A strand leucine, its backbone open to hydrogen bonding from another chain, marked this site on the target, an NT5C-type 5' nucleotidase from Thalassoglobus sp. The starting design was a 64-residue minibinder. All structures and binding outcomes described here were computed, and none came from an experiment.

Target sequence: MNVKPIIYLDMDGVLFDFVAAFGKVLNIPDIKDQLAPGVRNIAPQIGMTEDEMWERIGHHGYAFWNEMPEYPWSRELVDLVERNSSEWYILSSPARNSDSLKGKLEALKLMFGERFRRYILTPNKRLLAGRNRILIDDHERHCEEFENDGGKAILFPRQWNRYYSNADEPLQHTKEILARIIDGNLVE

Starting binder: MSWEDFLEEHEVILVIEPFEDDGKTLRVKAQSPAFKDESNREKFEELLEDYLKDFDDIIIEIEF

Folding the sequences together gives this model.
Amino acid sequence: MNVKPIIYLDMDGVLFDFVAAFGKVLNIPDIKDQLAPGVRNIAPQIGMTEDEMWERIGHHGYAFWNEMPEYPWSRELVDLVERNSSEWYILSSPARNSDSLKGKLEALKLMFGERFRRYILTPNKRLLAGRNRILIDDHERHCEEFENDGGKAILFPRQWNRYYSNADEPLQHTKEILARIIDGNLVE
Amino acid sequence: MSWEDFLEEHEVILVIEPFEDDGKTLRVKAQSPAFKDESNREKFEELLEDYLKDFDDIIIEIEF
């Protein structure tokens, strides 16, 4: 019998709206309208350097990270992952600001409870790749590396990656791809 | 040298995960051939302590 996969689930841009949070920092409530489709880097598109962006975020401390709003699909996406996995984990890259770790962990506790422990933080997500392992992530490079090392990846459609045309319905896209991967494992 | 520059320069493989089931203790695992040099281990720990300054319950595992 095939065992359900282990599924790793990204945070920023998938469960929590980093772009909306940064727009709030800048007092630009429609910041998404200023970002070109398919372009990942936010700061240059709004006339600032990456260093300036991280400085502005750092000024808000860990509150920036633990106050990022959930997306409307976030809870349903977690339910989908739980139903289709033998184990699941948040898999997130630490940001450059030291406050990001504390804020991210507080955000997970607010969403999942004080005893939530299903998380792994690493800039090297490909370490978790392997047979019967699935990564759901909005970052093209992470997905490519994960697949190169033997895993399967679902690129979560967002405005800032190559699936920007599907960004309005990323949950449905993800559900369909996940089903195909699971069915493929049963046939193979 | 910044935390990010150190990790990149020495190609440190870094993982941060929960250690105990109380949700408060973190385990930090770090691997690099550069850690054969004690000065690199010392610098890493200095940078890590600053990066994790808000955490008291940390288990650090360094491998080389």

The binder's first strand lay along the target, with Ile16 pairing its backbone with that of Leu121, and Leu14 hydrogen bonding to Thr122 and Asn124. Its second helix and the following loop met the target helix bearing Leu101, Lys102 and Leu105. Below, all substitutions are in the binder, and the partners they contact belong to the target. Each trial was compared with the best design so far, called the parent.

## Trial 1

E4A, F19W, D21S and D54S were introduced together. Binder Glu4 had formed a salt bridge with Arg96, Asp21 had rested against Arg117, and Phe19 had grazed it. Asp54 had contacted Lys102 near the like-charged Asp99. The predicted binding worsened, and the parent was kept.

Trp19 reached Lys109, but Ala4 and Ser21 had no stable partners and Ser54 made only faint contact. The binder shifted, breaking the backbone bonds to Leu121 and Thr122. Shortening three side chains may have removed too much contact.

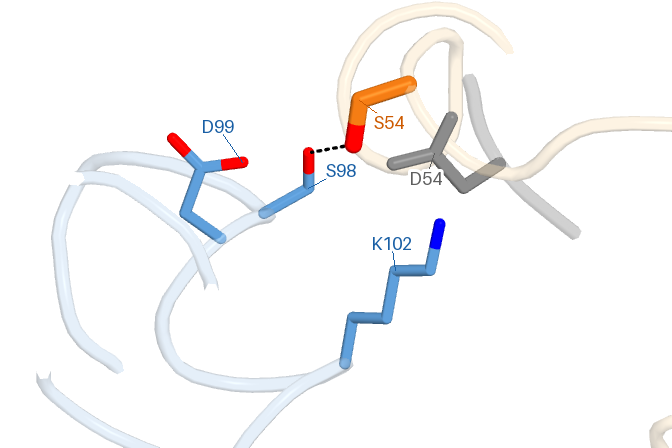
D54S near target Ser98, Asp99 and Lys102, with the old side chain gray, the new one orange and target residues blue. Each close-up shows one of several predicted models, with close polar atoms joined by dashes; some don't hold up in repeat predictions, and the text doesn't count them.

## Trial 2

This trial combined F19W, E20K, L26T and Y51R. Binder Phe19 and Glu20 had brushed Arg117, Leu26 had lain against Leu105 and Tyr119, and Tyr51 had contacted Ser98 and hydrogen bonded to the Ala95 backbone. Following these substitutions, the target was predicted to be bound far worse than by the parent, and they were dropped.

No reliable binding arrangement emerged. Plausible causes included a smaller, polar residue on a hydrophobic patch and an arginine near Arg96, but neither was tested alone.

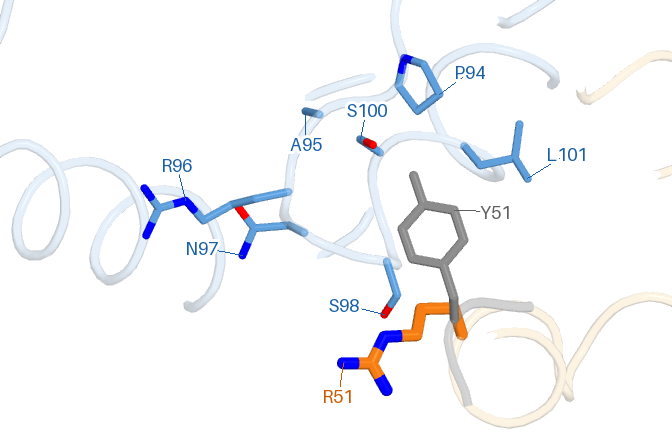
Y51R, overlaid on the parent's pose, beside target Ala95, Arg96 and Ser98.

## Trial 3

E17I and F55L replaced a glutamate that skimmed Tyr119 and a phenylalanine that spanned Leu101, Lys102 and Leu105. With both included, the binder was expected to underperform the parent, which was retained.

Ile17 met Ile120, while Leu55 kept Leu101 and Lys102 but fell short of Leu105. Binder Leu52 and Asp54 also lost their packing, so thinner coverage of the target helix may have been responsible.

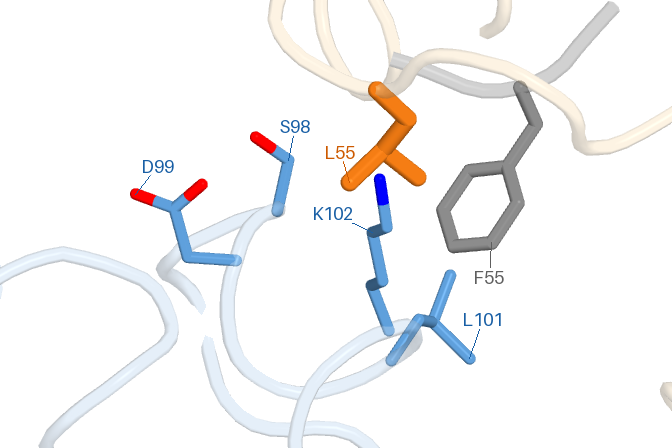
F55L near target Leu101 and Lys102, with the parent overlaid on the new pose.

## Trial 4

I13V shortened a side chain touching Leu127, and D22E lengthened a residue whose contact with Arg115 was a backbone hydrogen bond. For this variant the computed affinity held steady, and the parent stayed.

Val13 still reached Leu127, suggesting that a smaller hydrophobic group sufficed. Glu22 merely brushed Arg117, so the bond to Arg115 appeared dispensable.

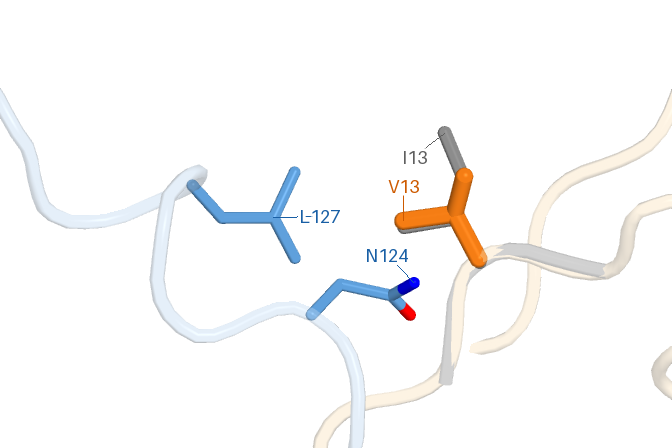
I13V beside target Asn124 and Leu127.

## Trial 5

The substitutions were E4F, E17I, R41K and D54V. Binder Glu4 had paired with Arg96, Glu17 had grazed Tyr119, Arg41 had lacked a stable partner, and Asp54 had sat by Asp99 and Lys102. Modelled engagement with the target was preserved, and the parent was not replaced.

Phe4 settled against Pro94 and Pro123, whose rings offer nonpolar surface. Val54 removed an acid from beside Asp99 and contacted Lys102 through both packing and a backbone hydrogen bond. These gains may have offset a shift that broke the bonds to Leu121 and Thr122.

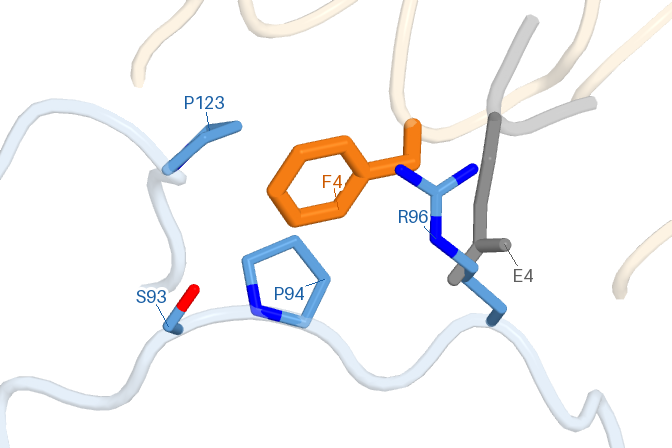
E4F among target Pro94, Arg96 and Pro123.

## Trial 6

E4H and F55I altered the binder's salt bridge to Arg96 and its aromatic contact with Leu101, Lys102 and Leu105. Predicted affinity decreased relative to the parent, and neither was carried forward.

His4 lay against Arg96 without the salt bridge, and Ile55 touched only Lys102. Losing a charge pair and both leucine contacts, with little in return, probably explained the decline.

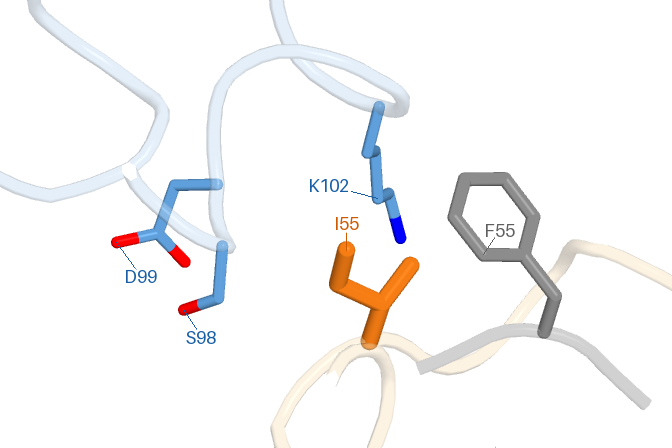
F55I near target Ser98, Asp99 and Lys102, with the parent overlaid on the new pose.

## Trial 7

E20K reversed a charge at the fringe of Arg117, and K53R exchanged a residue hydrogen bonded to Ser98. The computed verdict was steady binding, so the parent remained.

Arg53 kept the bond, Lys20 stayed peripheral, and binder Gly23 gained a backbone hydrogen bond to Lys109. E20K alone was therefore unlikely to explain trial 2.

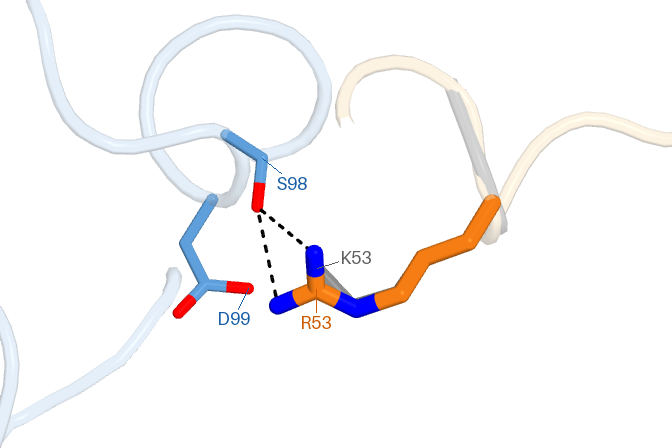
K53R beside target Ser98 and Asp99.

## Trial 8

D21N neutralized an aspartate lying against Arg117, while L52F enlarged a leucine touching Leu101. After these substitutions, the target was expected to be bound about as well as by the parent, which was kept.

Phe52 retained Leu101, and Asn21 had no lasting contact. The binder shifted, trading the bonds to Leu121 and Thr122 for contacts of its first helix with Pro94, Ala95 and Pro123, an apparently even exchange.

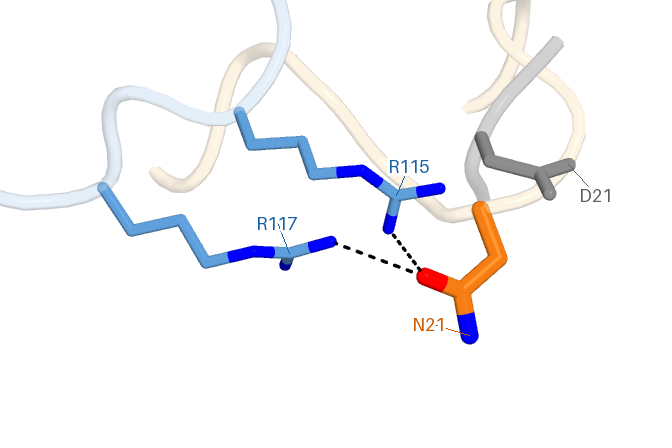
D21N near target Arg115 and Arg117, with the parent overlaid on the new pose.

## Trial 9

W3F, E4F, D54V and F55L were combined. Binder Trp3 had lacked a stable partner, Glu4 had paired with Arg96, Asp54 had adjoined Asp99 and Lys102, and Phe55 had covered Leu101, Lys102 and Leu105. Carrying all four, the binder was predicted to outbind the parent, and it became the new parent.

Phe4 spread over Pro94, Ala95 and Arg96, and the strand pairing survived. Val54 contacted Ser98 and Lys102, with a backbone hydrogen bond to the latter. Leu55 touched Lys102 and Leu105, while Phe3 made no steady contact. Added nonpolar packing and relief of repulsion from Asp99 were plausible contributors. However, E4F and D54V had appeared in an unchanged variant and F55L in a poorer one, so the gain seemed to depend on the combination.

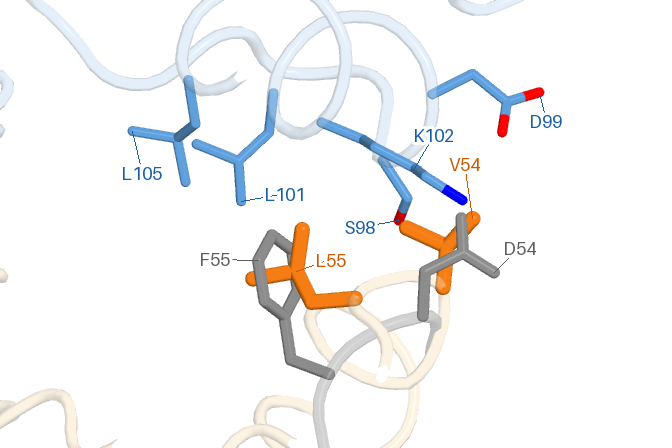
F55L and D54V against target Ser98, Asp99, Leu101, Lys102 and Leu105.

## Trial 10

L14M, P18H, F19R and D21N were made next. Binder Leu14 had engaged Thr122 and Pro123, Pro18 had rested on Arg117 and Tyr119, and Phe19 and Asp21 had only skirted Arg117. The modelled affinity of the variant declined, and it was discarded.

Met14 took over the backbone pairing with Leu121 from Ile16, His18 moved to Leu105, and Arg19 and Asn21 lacked partners. The strand appeared to have slipped out of register, which may have caused the decline.

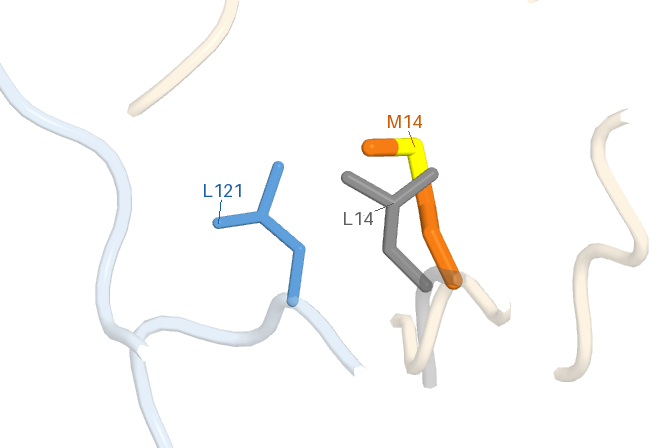
L14M beside target Leu121, with the parent overlaid on the new pose.

## Trial 11

This set comprised F4V, L14Q, P18E and V54E. Binder Phe4 had covered Pro94 through Arg96, Leu14 had met Thr122 and Pro123, Pro18 had touched Arg117 and Tyr119, and Val54 had contacted Ser98 and Lys102. Predicted engagement was severely impaired, leaving the parent in place.

Val4 reached only Pro94, and Glu18 only Arg117. Gln14 paired with Leu121 in a shifted pose, and Glu54 returned a negative charge to the vicinity of Asp99. Lost packing and repulsion probably compounded each other.

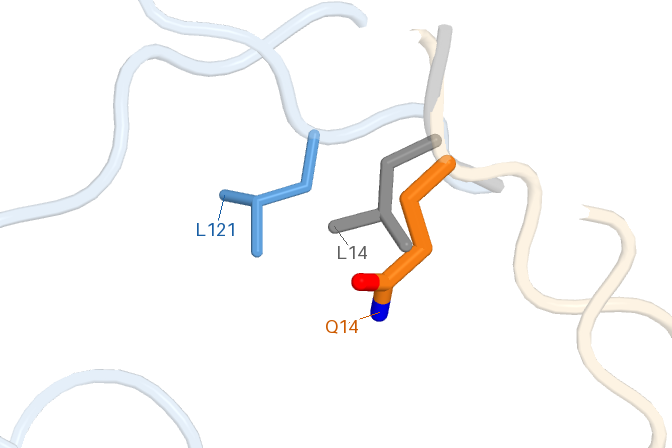
L14Q beside target Leu121, with the parent overlaid on the new pose.

## Trial 12

F4V and Y51D removed two aromatic rings from the binder. Phe4 had covered Pro94 through Arg96, and Tyr51 had hydrogen bonded to Ala95 and Ser98 while contacting Leu101. Computed affinity fell below that of the parent, which was retained.

Val4 kept only Pro94 and Asp51 only Ser98, and the binder shifted away from its strand pairing. The shorter side chains were presumably unable to span this target loop.

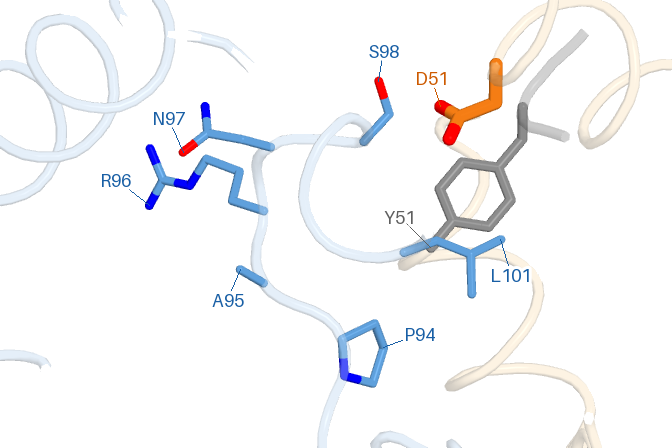
Y51D near target Ala95, Arg96, Ser98 and Leu101.

## Trial 13

F4H, L14V, V15N and E17D were applied together. Binder Phe4 had lain on Pro94 through Arg96 and Leu14 on Thr122 and Pro123, while Val15 and Glu17 had lightly touched the strand around Ile120. The predicted verdict was much weaker binding, and the set was dropped.

His4 contacted Pro94, Arg96 and Pro123, Asn15 grazed Tyr89, Tyr119 and Ile120, and Asp17 met Arg117. Val14 displaced Ile16 as the partner of Leu121. Asparagine and aspartate generally favor strands poorly, which may have aggravated the slip.

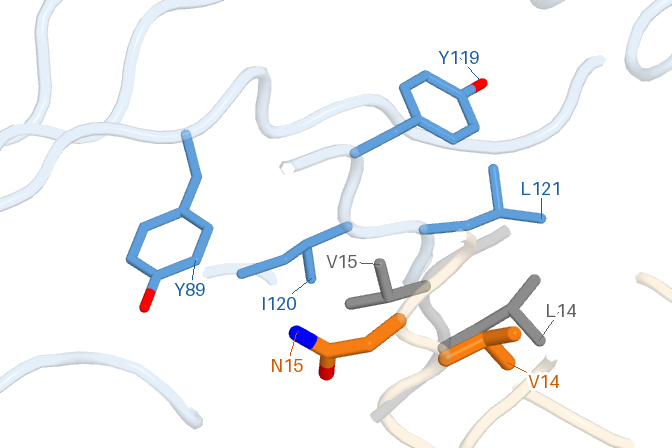
L14V and V15N near target Tyr89, Tyr119, Ile120 and Leu121, with the parent overlaid on the new pose.

## Trial 14

G23E and I58Y changed two binder loop residues that had no stable target contact. Following them, the target was predicted to be bound better than by the parent, and this variant became the parent.

Glu23 lay against the oppositely charged Arg115. Tyr58 rested on Leu105 and hydrogen bonded to Lys109, a pairing suited to a nonpolar ring with a polar tip. Binder Leu55 moved from Leu105 to Leu101, and Asp22 gained a backbone bond to Arg117. The wider interface probably helped, although neither substitution was isolated.

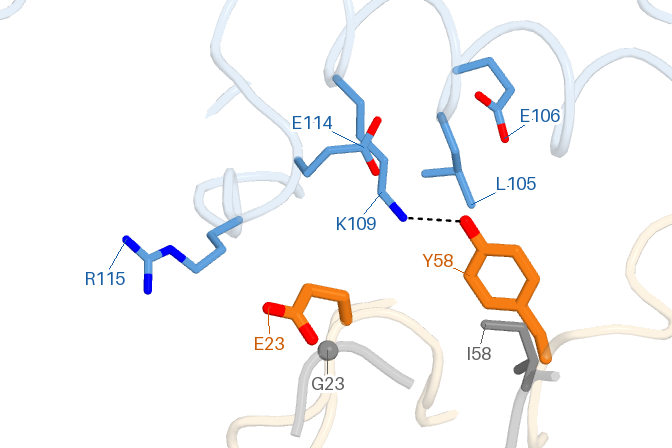
G23E and I58Y near target Leu105, Lys109 and Arg115.

## Trial 15

E17I and L52M replaced residues in faint contact with Tyr119 and Leu101, respectively. With these included, the binder was expected to track the parent closely, and they were not adopted.

Ile17 reached Ile120 and Met52 reached Leu101, but binder Ile16 lost its packing against Leu121. The small gains and losses may have cancelled.

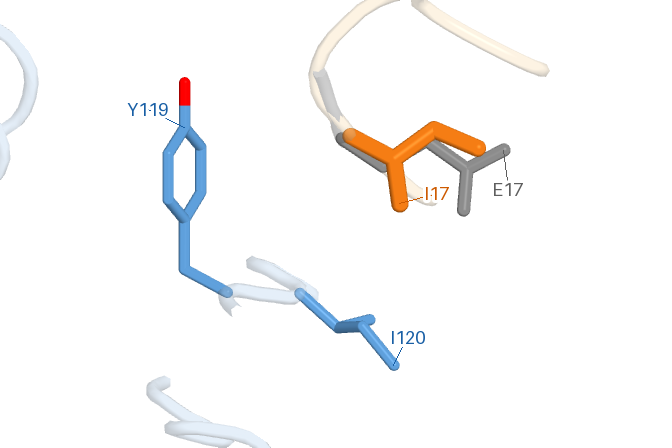
E17I beside target Tyr119 and Ile120.

## Trial 16

E17I, at the edge of Tyr119, was paired with L48A, at a helix position with no stable target partner. The predicted affinity of this variant held steady, and the parent stood.

Ile17 again met Ile120, Ala48 remained out of contact, and binder Ser2 gained a hydrogen bond to Arg96. The Ile120 contact seemed to add little.

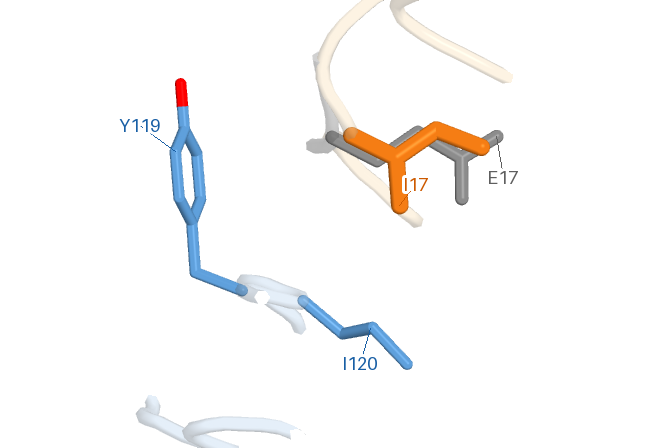
E17I next to target Tyr119 and Ile120.

## Trial 17

The substitutions were P18Q, E20L, K24I and V54A. Binder Pro18 had rested on Arg117 and Tyr119, Glu20 had made a backbone bond with Arg117, Lys24 had brushed Lys109, and Val54 had contacted Asp99 and Lys102. Modelled engagement was impaired, and the parent was kept.

Gln18 hydrogen bonded to Lys109, Leu20 met Glu114, and Ile24 had no partner. Ala54 kept only the backbone bond to Lys102. The pose shifted, pulling Phe4 off Ala95 and Arg96, so lost packing probably outweighed the new contacts.

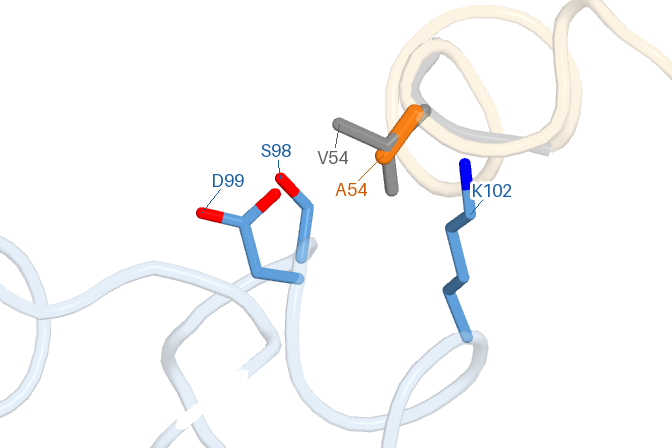
V54A near target Ser98, Asp99 and Lys102.

## Final design

The best design came from trial 14 and carried W3F, E4F, G23E, D54V, F55L and I58Y. It was predicted to bind far better than the starting design, with a confidently modelled interface.

Final binder: MSFFDFLEEHEVILVIEPFEDDEKTLRVKAQSPAFKDESNREKFEELLEDYLKVLDDYIIEIEF

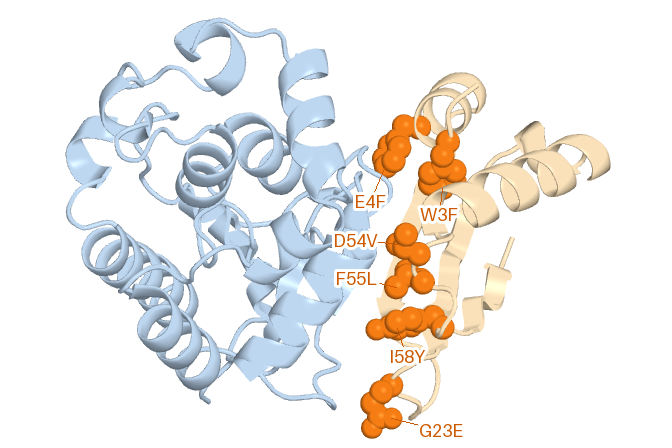
The final complex, with the target pale blue, the binder pale orange and the side chains that differ from the start as orange spheres.

The predictions favored a binder strand paired with target Leu121 through Ile16, flanked by Leu14 at Thr122 and Pro123 and by Pro18 at Arg117 and Tyr119. Around it, they favored aromatic residues at binder positions 4 and 51 for the Pro94 to Ser98 loop, an uncharged valine at 54 beside Asp99, and hydrophobic residues at 26 and 55 for Tyr119 and the Leu101 to Leu105 helix. Tyrosine at 58, reaching Leu105 and Lys109, and glutamate at 23, by Arg115, were favored as a pair. Conservative changes at 13, 52 and 53 appeared tolerated.

The predictions disfavored an acid beside Asp99, small side chains at positions 4 and 51, and replacement of Leu14 or Pro18, which always accompanied a shifted pose and poorer computed binding. Because every trial changed several residues, these preferences remained inferences from combinations.